# Mutating a helical minibinder against a VOC domain

A tyrosine on one of the target's loops stands out at this site, because the starting binder rests against it with both its second and third helices. The target is a VOC domain-containing protein, possibly one domain of it, and the binder is a three-helix miniprotein of 65 residues. The structures and all effects on binding described here are computed, not measured.

Target sequence: MKKVTGIGGIFFKCKNPIEIKNWYKTHLGFDTDAYGTNFEWRQADHPEQKGFSQWSPATEQSEIFKDSKRDFIINYRVENLEKLVDQLAKEGVEILDEIAAFEYGKFVHILDMEGNKVELWEANDLEYDKIVEGRTK

Starting binder: SKREEFQRRLEKIEDAIEKGKVSYFMAIAMVYASQYIISQLDPEPKDLIEFANRLIDKLFKLMNN

Co-folded model of the target and the binder:
């Protein structure tokens, strides 16, 4: 079973998220909105399928950094979140919360061996892709 | 109905924001996805668009302030 299928996003602490988004727009050509940007890619074994990786600066006070010892959080896309969480629990991995399920996907948070907070995301690509596709047409 | 469905989706996202069950940037992605479909409904449900806008404002403040 392939557990992680890609990077879904990178979130990092900033003193001034608005200013750093403007810096990246100005100097590195990012197309930023109020929350950051998305990078589109194609899956190697299914190049007709889109993937998105979020890039998001956030204020130091954001709840996303609760329980983390680091200035960043990485979101990993996963194939089957319930199965993975069951396996991680048996392996003794610290699981910080319960799976939060939405029509757009499922989320859970864990700690790795270094105390990095990790967000695991099973995307509902059929539901999410339909909505994104409709917006571009 | 689609109107009732998206009302429930927005309420679930709001609850998750308040309880810290999802990262704020994933919450905003879900609100934008919902808002796009809501804006295409006929008749356009102005109350749901306003609800989505309030969630967007809330998430902006939580992420940037």
């Amino acid at each position: 079973m392939k557990k992680v299928t890609g990077i879904g996003g990178i979130f990092f602490k900033c003193k001034n998220p608005i200013e750093i988004k403007n810096w990246y727009k100005t100097h590195l050509g990012f197309d930023t909105d109020a929350y950051g940007t998305n990078f589109e890619w194609r899956q190697a074994d299914h190049p007709e399928q889109k993937g998105f990786s979020q890039w998001s600066p956030a204020t130091e006070q954001s709840e996303i950094f609760k329980d983390s010892k680091r200035d960043f959080i990485i979101n990993y896309r996963v194939e089957n979140l319930e199965k993975l969480v069951d396996q991680l629990a048996k392996e003794g991995v610290e699981i910080l919360d319960e799976i939060a399920a939405f029509e757009y996907g499922k989320f859970v948070h864990i700690l790795d061996m270094e105390g990095n907070k990790v967000e695991l995301w099973e995307a509902n690509d059929l539901e999410y892709d339909k909505i994104v596709e409709g917006r571009t047409k | 109905s689609k109107r009732e469905e998206f009302q429930r989706r927005l309420e679930k996202i709001e609850d998750a924001i308040e309880k810290g069950k999802v990262s704020y940037f994933m919450a905003i992605a879900m609100v934008y996805a919902s808002q796009y479909i809501i804006s295409q409904l006929d008749p356009e449900p102005k109350d749901l668009i306003e609800f989505a806008n309030r969630l967007i404002d809330k998430l902006f403040k939580l992420m940037n302030n």

That tyrosine is the target's Y35. Binder helix 2 also meets the target's F11, F107 and W121 on strands, Y104 on a loop and I131 on a helix, while helix 1 reaches F102 and E103. Each design below mutates the working design, meaning the best so far, and is compared with it.

## 1. Y32→F

Binder Y32, in helix 2, lies against the target's Y35. With Y32→F in place, the binder is predicted to underperform the working design. No reliable pose emerges. Phenylalanine lacks only the hydroxyl, which suggests that some polarity is useful here.

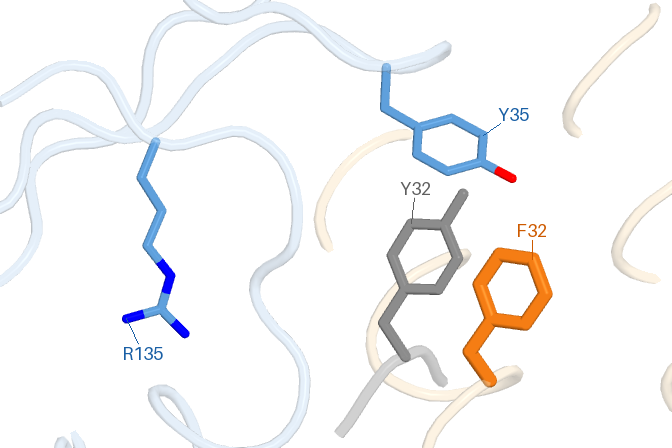
Y32→F near target Y35 and R135, with the old side chain gray, the new one orange and the target's residues blue. In every panel, a dashed line is a polar contact in that particular model; the discussion ignores those that don't recur across predictions.

## 2. Y32→G

The same tyrosine, still beside target Y35, now gives up its whole side chain. Once Y32→G is introduced, the predicted interaction weakens. The binder's placement becomes uncertain, perhaps because this pose relies on the ring, or because glycine's flexibility loosens the helix.

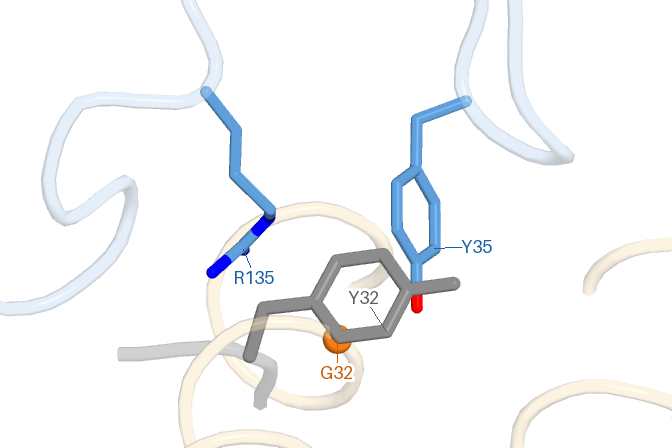
Y32→G near target Y35 and R135.

## 3. A33→P

Binder A33, in helix 2, touches the target's Y104 and I131. Honestly, the A33→P mutant looks like a step backward in predicted binding. It has no dependable pose. Proline cannot donate a backbone hydrogen bond, so it probably distorts the helix where it meets the target.

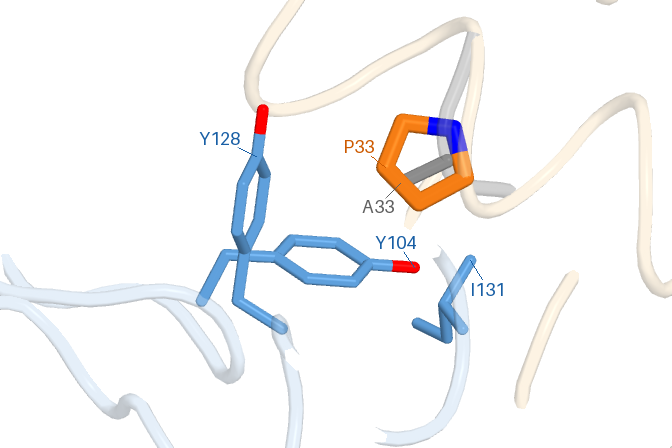
A33→P, laid onto the earlier design's pose, with target Y104, Y128 and I131.

## 4. R9→K

Binder R9, in helix 1, touches the target's E103 and Y104, hydrogen-bonds to Y104 and forms a salt bridge with E127. With R9→K in place, the binder is expected to bind less well than the working design. Its position is unresolved. Lysine keeps the charge, but may lack the reach and the spread of donors that let arginine engage several partners.

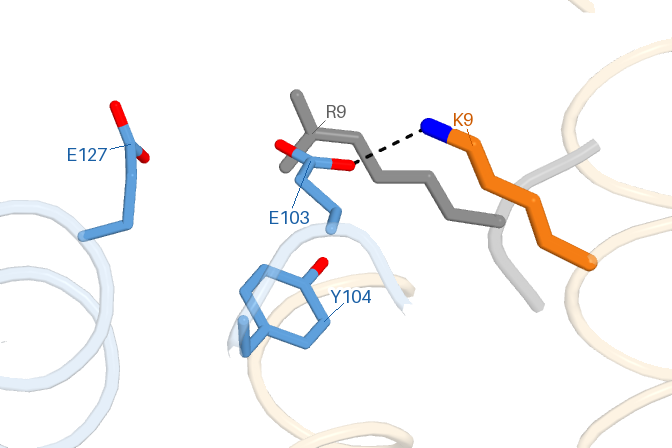
R9→K with target E103, Y104 and E127.

## 5. V22→T

Binder V22, in the loop before helix 2, rests on the target's F102 and F107. Once V22→T is introduced, the modelled interaction weakens, and no pose can be trusted. Threonine has nearly valine's shape but trades a methyl for a hydroxyl, probably a poor neighbour for these nonpolar rings.

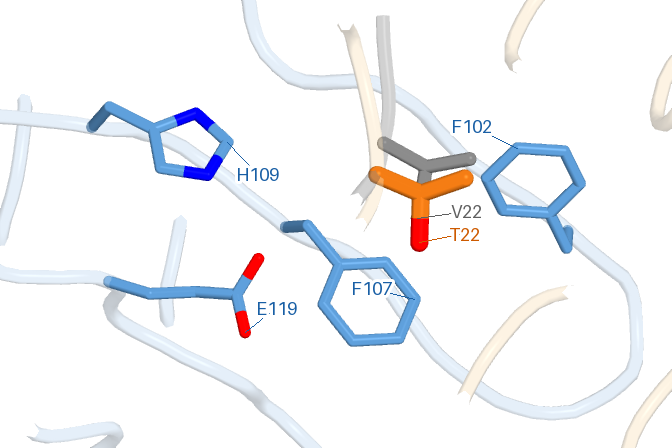
V22→T with target F102, F107, H109 and E119.

## 6. N64→I

Binder N64, just past helix 3, hydrogen-bonds to the target's K21. The N64→I mutant looks like a setback for predicted binding. It fails to settle convincingly on the target. Isoleucine's side chain cannot hydrogen-bond, which may account for the loss.

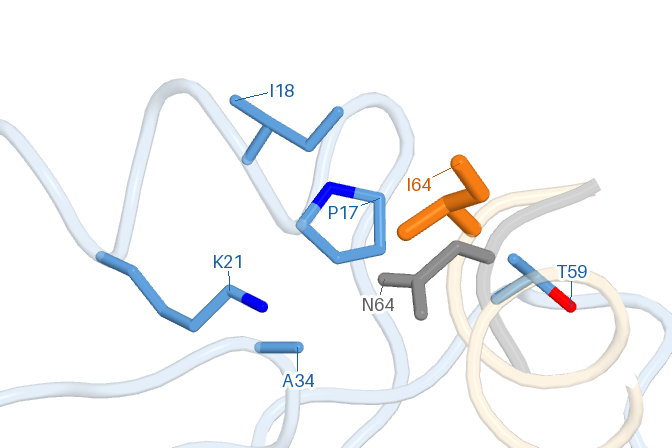
N64→I with target K21, A34 and T59.

## 7. P45→N

Binder P45 sits in the loop between helices 2 and 3 and has no lasting contact with the target. With P45→N in place, the binder is predicted to outbind the working design, so the mutation is kept.

N45 makes no lasting contact either, but the pose shifts. Binder Y24 gains target A58 and binder F25 gains F107, while binder E5 comes close to the like-charged E103. Binder R9 loses target Y104, and binder K12 loses F102. The benefit seems indirect: replacing a rigid proline may let the helices settle differently.

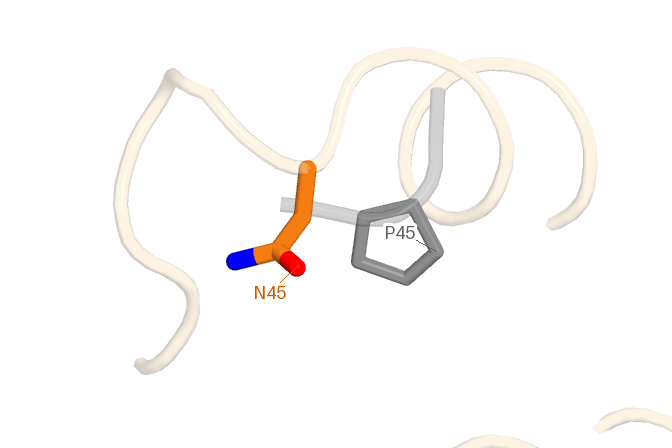
P45→N, with no target residue close enough to be drawn.

## 8. Y32→G

In the shifted pose, binder Y32 hydrogen-bonds to the target's D33 and also touches Y35, I131, V132 and R135. Once Y32→G is introduced, the predicted interaction stays about as strong, and the working design is unchanged.

G32 only grazes target I131. Binder A29 gains target Y104, and binder E5 moves away from E103, but binder R9 loses its salt bridge to E127 and binder Q35 its hydrogen bond to R135. The tyrosine apparently contributes less than its contacts suggest. As the comparison with design 2 shows, one mutation can fare differently in different backgrounds.

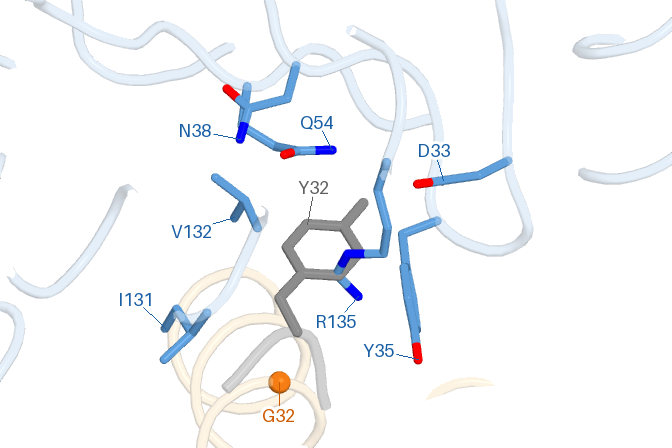
Y32→G with target D33, Y35, I131, V132 and R135.

## 9. M26→F

Binder M26, in helix 2, lies against the target's A100, F102 and F107. Honestly, the M26→F mutant looks like a large step backward in predicted affinity. No credible pose is found. Methionine can bend to follow an aromatic surface, whereas a rigid ring probably does not fit this space.

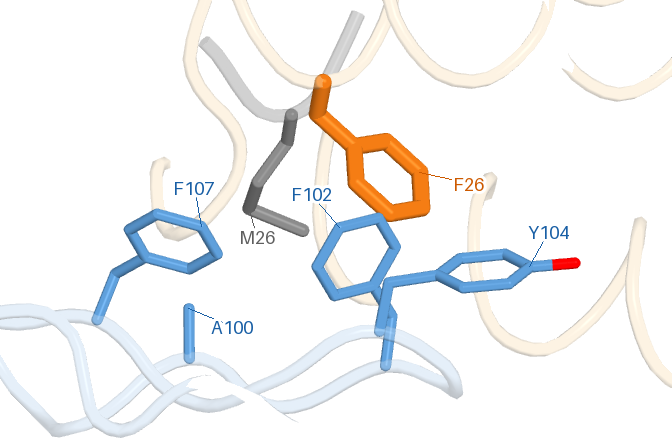
M26→F, laid onto the earlier design's pose, with target A100, F102, Y104 and F107.

## 10. F25→T

Binder F25, in helix 2, nestles among the target's F11, Q54, F107, W121 and Y128. With F25→T in place, the binder is computed to fall short of the working design.

T25 keeps target F107 and hydrogen-bonds to E119, but loses the ring's other partners. The salt bridge from binder R9 to target E127 also goes. A new hydrogen bond apparently does not repay leaving an aromatic pocket underfilled.

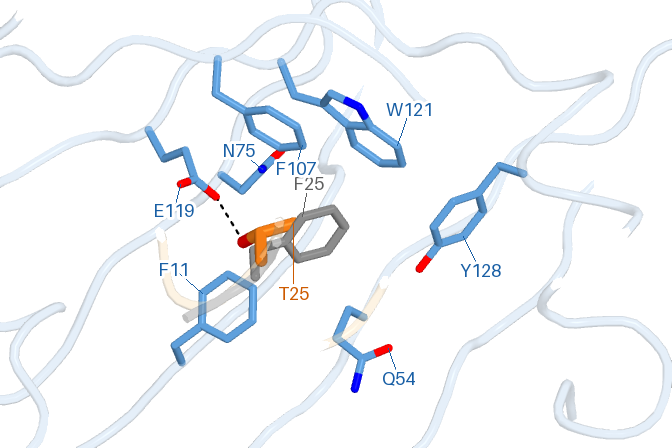
F25→T with target F11, Q54, F107, E119, W121 and Y128.

## 11. Y32→M

Binder Y32 still hydrogen-bonds to target D33 and lies among Y35, I131, V132 and R135. Once Y32→M is introduced, the predicted interaction weakens sharply, leaving the pose in doubt. Lost contacts alone cannot explain this, since glycine is tolerated in the same background. A long nonpolar side chain may be unwelcome beside the target's charged D33 and R135.

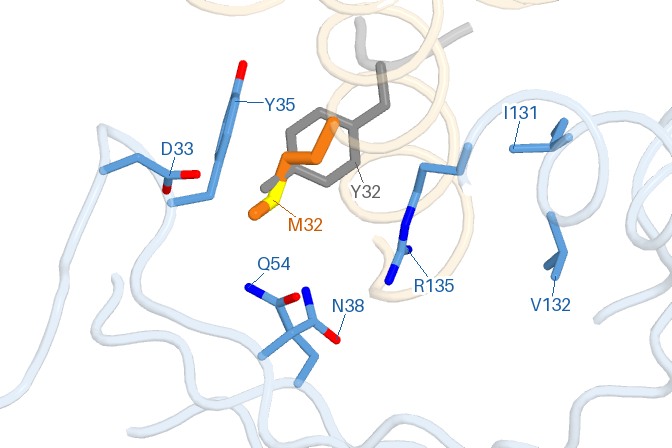
Y32→M with target D33, Y35, I131, V132 and R135.

## 12. Y32→Q

This mutation replaces the same binder tyrosine, with its bond to target D33 and its contacts with Y35, I131, V132 and R135. The Y32→Q mutant looks like a large improvement in predicted binding, and it becomes the working design.

Q32 touches target Y35 and I131. Elsewhere, binder K12 regains target F102, Y24 gains F65 and F25 gains N75, while binder E5 leaves the repulsive E103. Binder R9 loses its bridge to target E127, and binder M63 loses Y35. Glutamine is about as long as methionine but has a polar tip, which may suit the charged surroundings while its slimness lets the helix seat better. Its own contacts do not explain a gain this large.

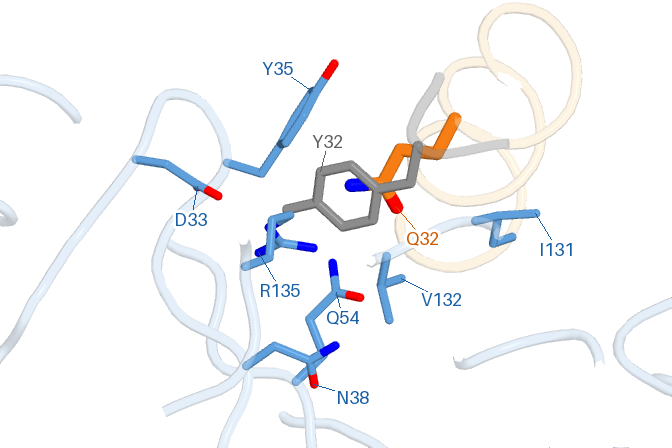
Y32→Q with target D33, Y35, I131, V132 and R135.

## 13. M63→F

Binder M63, at the end of helix 3, now hydrogen-bonds through the backbone to the target's S62. With M63→F in place, the binder is predicted to bind far less well than the working design. It finds no definite placement. A backbone bond needs no particular side chain, so the ring's bulk or stiffness may be the problem.

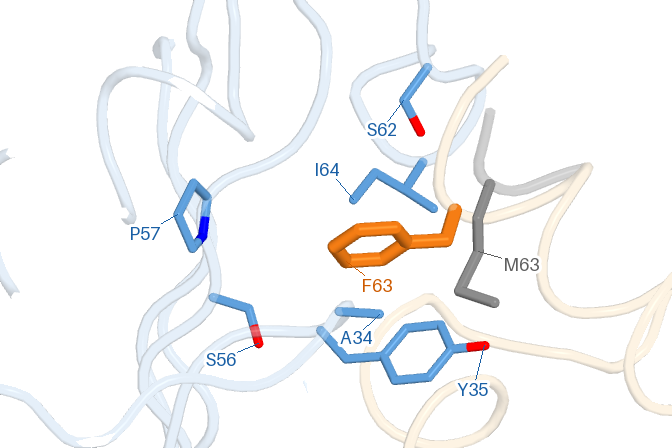
M63→F with target Y35, S56, S62 and I64.

## 14. M63→L

Leucine now replaces the same binder methionine, whose link to the target is the backbone bond with S62. Once M63→L is introduced, the computed interaction weakens greatly.

L63 touches target Y35, but the bond to S62 is gone. Binder Q32 also loses target I131, and binder L62 loses E63. With both a ring and a branched chain faring badly, the position seems to need methionine's slender flexibility.

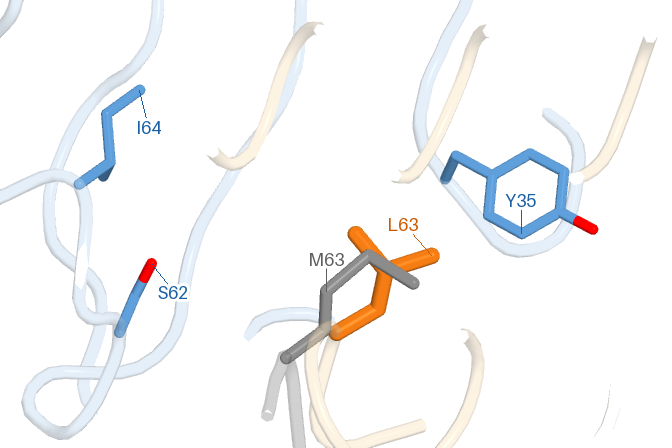
M63→L with target Y35, S62 and I64.

## 15. Y24→M

Binder Y24, at the start of helix 2, rests against the target's F11, A58, I64 and F65. Honestly, the Y24→M mutant looks like a major loss of predicted affinity. How it would dock is unclear. A broad, flat ring probably covers this hydrophobic patch in a way that a thin chain cannot.

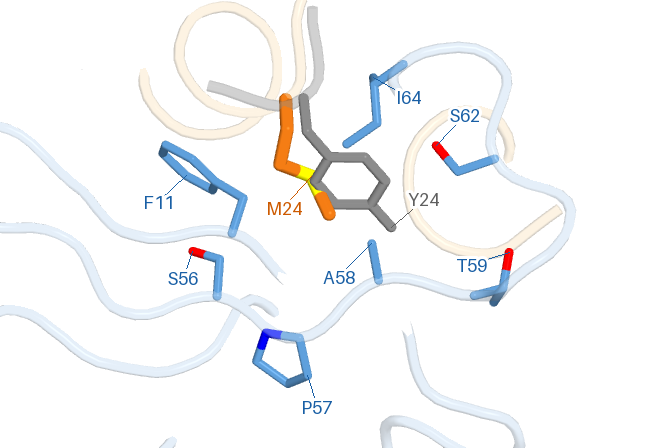
Y24→M with target F11, A58 and I64.

## 16. Y36→R

Binder Y36, in helix 2, lies along the target's helical K130 and I131. With Y36→R in place, the binder is expected to fall far behind the working design. No convincing complex results. Arginine gives up the aromatic face and would bring positive charge near the target's lysine, and either change could hurt.

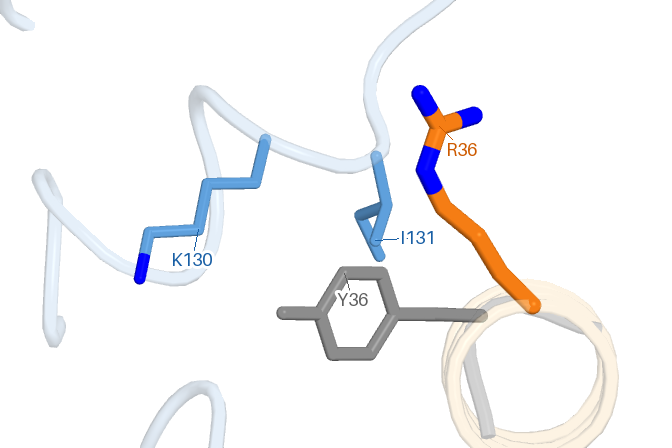
Y36→R with target K130 and I131.

## 17. F60→D

Binder F60, in helix 3, now only brushes the target's Y35. Once F60→D is introduced, the predicted interaction strengthens, and the mutation is carried forward.

D60 hydrogen-bonds to target Y35. Binder R9 forms a salt bridge with target E103, binder M63 returns to Y35, and binder N64 touches T59. Binder Y24 loses target F11, and binder L62 and M63 lose their backbone bonds to S62. Trading an underused ring for a carboxylate that can accept the tyrosine's hydroxyl proton plausibly explains the gain.

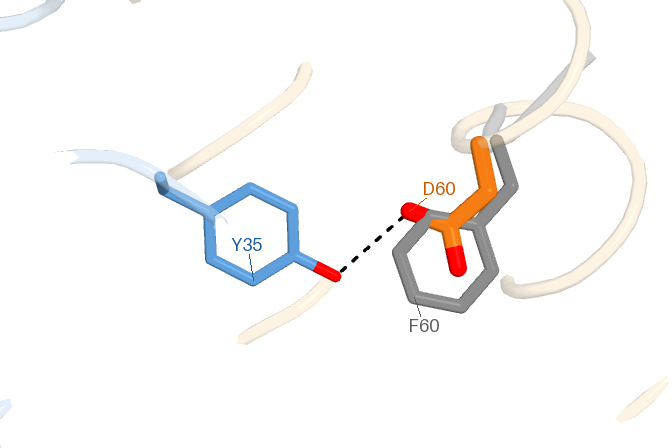
F60→D with target Y35.

## What this target wants

The best design carries Y32→Q/P45→N/F60→D. It is predicted to bind far better than the starting design, and its modelled interface is a confident one.

Final binder: SKREEFQRRLEKIEDAIEKGKVSYFMAIAMVQASQYIISQLDPENKDLIEFANRLIDKLDKLMNN

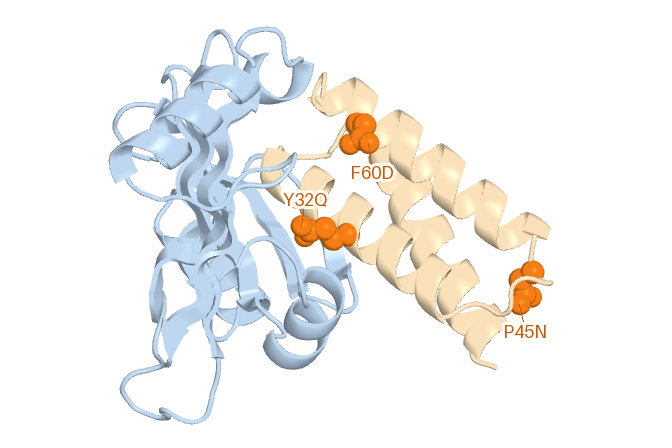
The final complex, with the target pale blue, the binder pale orange and the side chains that differ from the start as orange spheres.

The predictions favor an interface carried by binder helix 2. They favor aromatic rings at Y24 against target A58, I64 and F65, at F25 in the pocket around F11, F107 and W121, and at Y36 along K130 and I131. Flexible methionine suits binder position 26 against target F102 and F107, and position 63 beside Y35.

At the edges, they favor slim, polar glutamine at binder position 32 near target I131 and R135, and aspartate at 60 to hydrogen-bond with Y35. Asparagine at binder position 45 seems to help indirectly. In the starting pose, binder R9, V22 and N64 are also preferred to the replacements tried.

The predictions discourage proline at binder position 33, smaller or charged substitutes for the helix 2 rings at 24, 25 and 36, and bulky or branched substitutes for the methionines at 26 and 63. They also discourage phenylalanine or methionine at 32, where added hydrophobicity appears to cost more than it brings.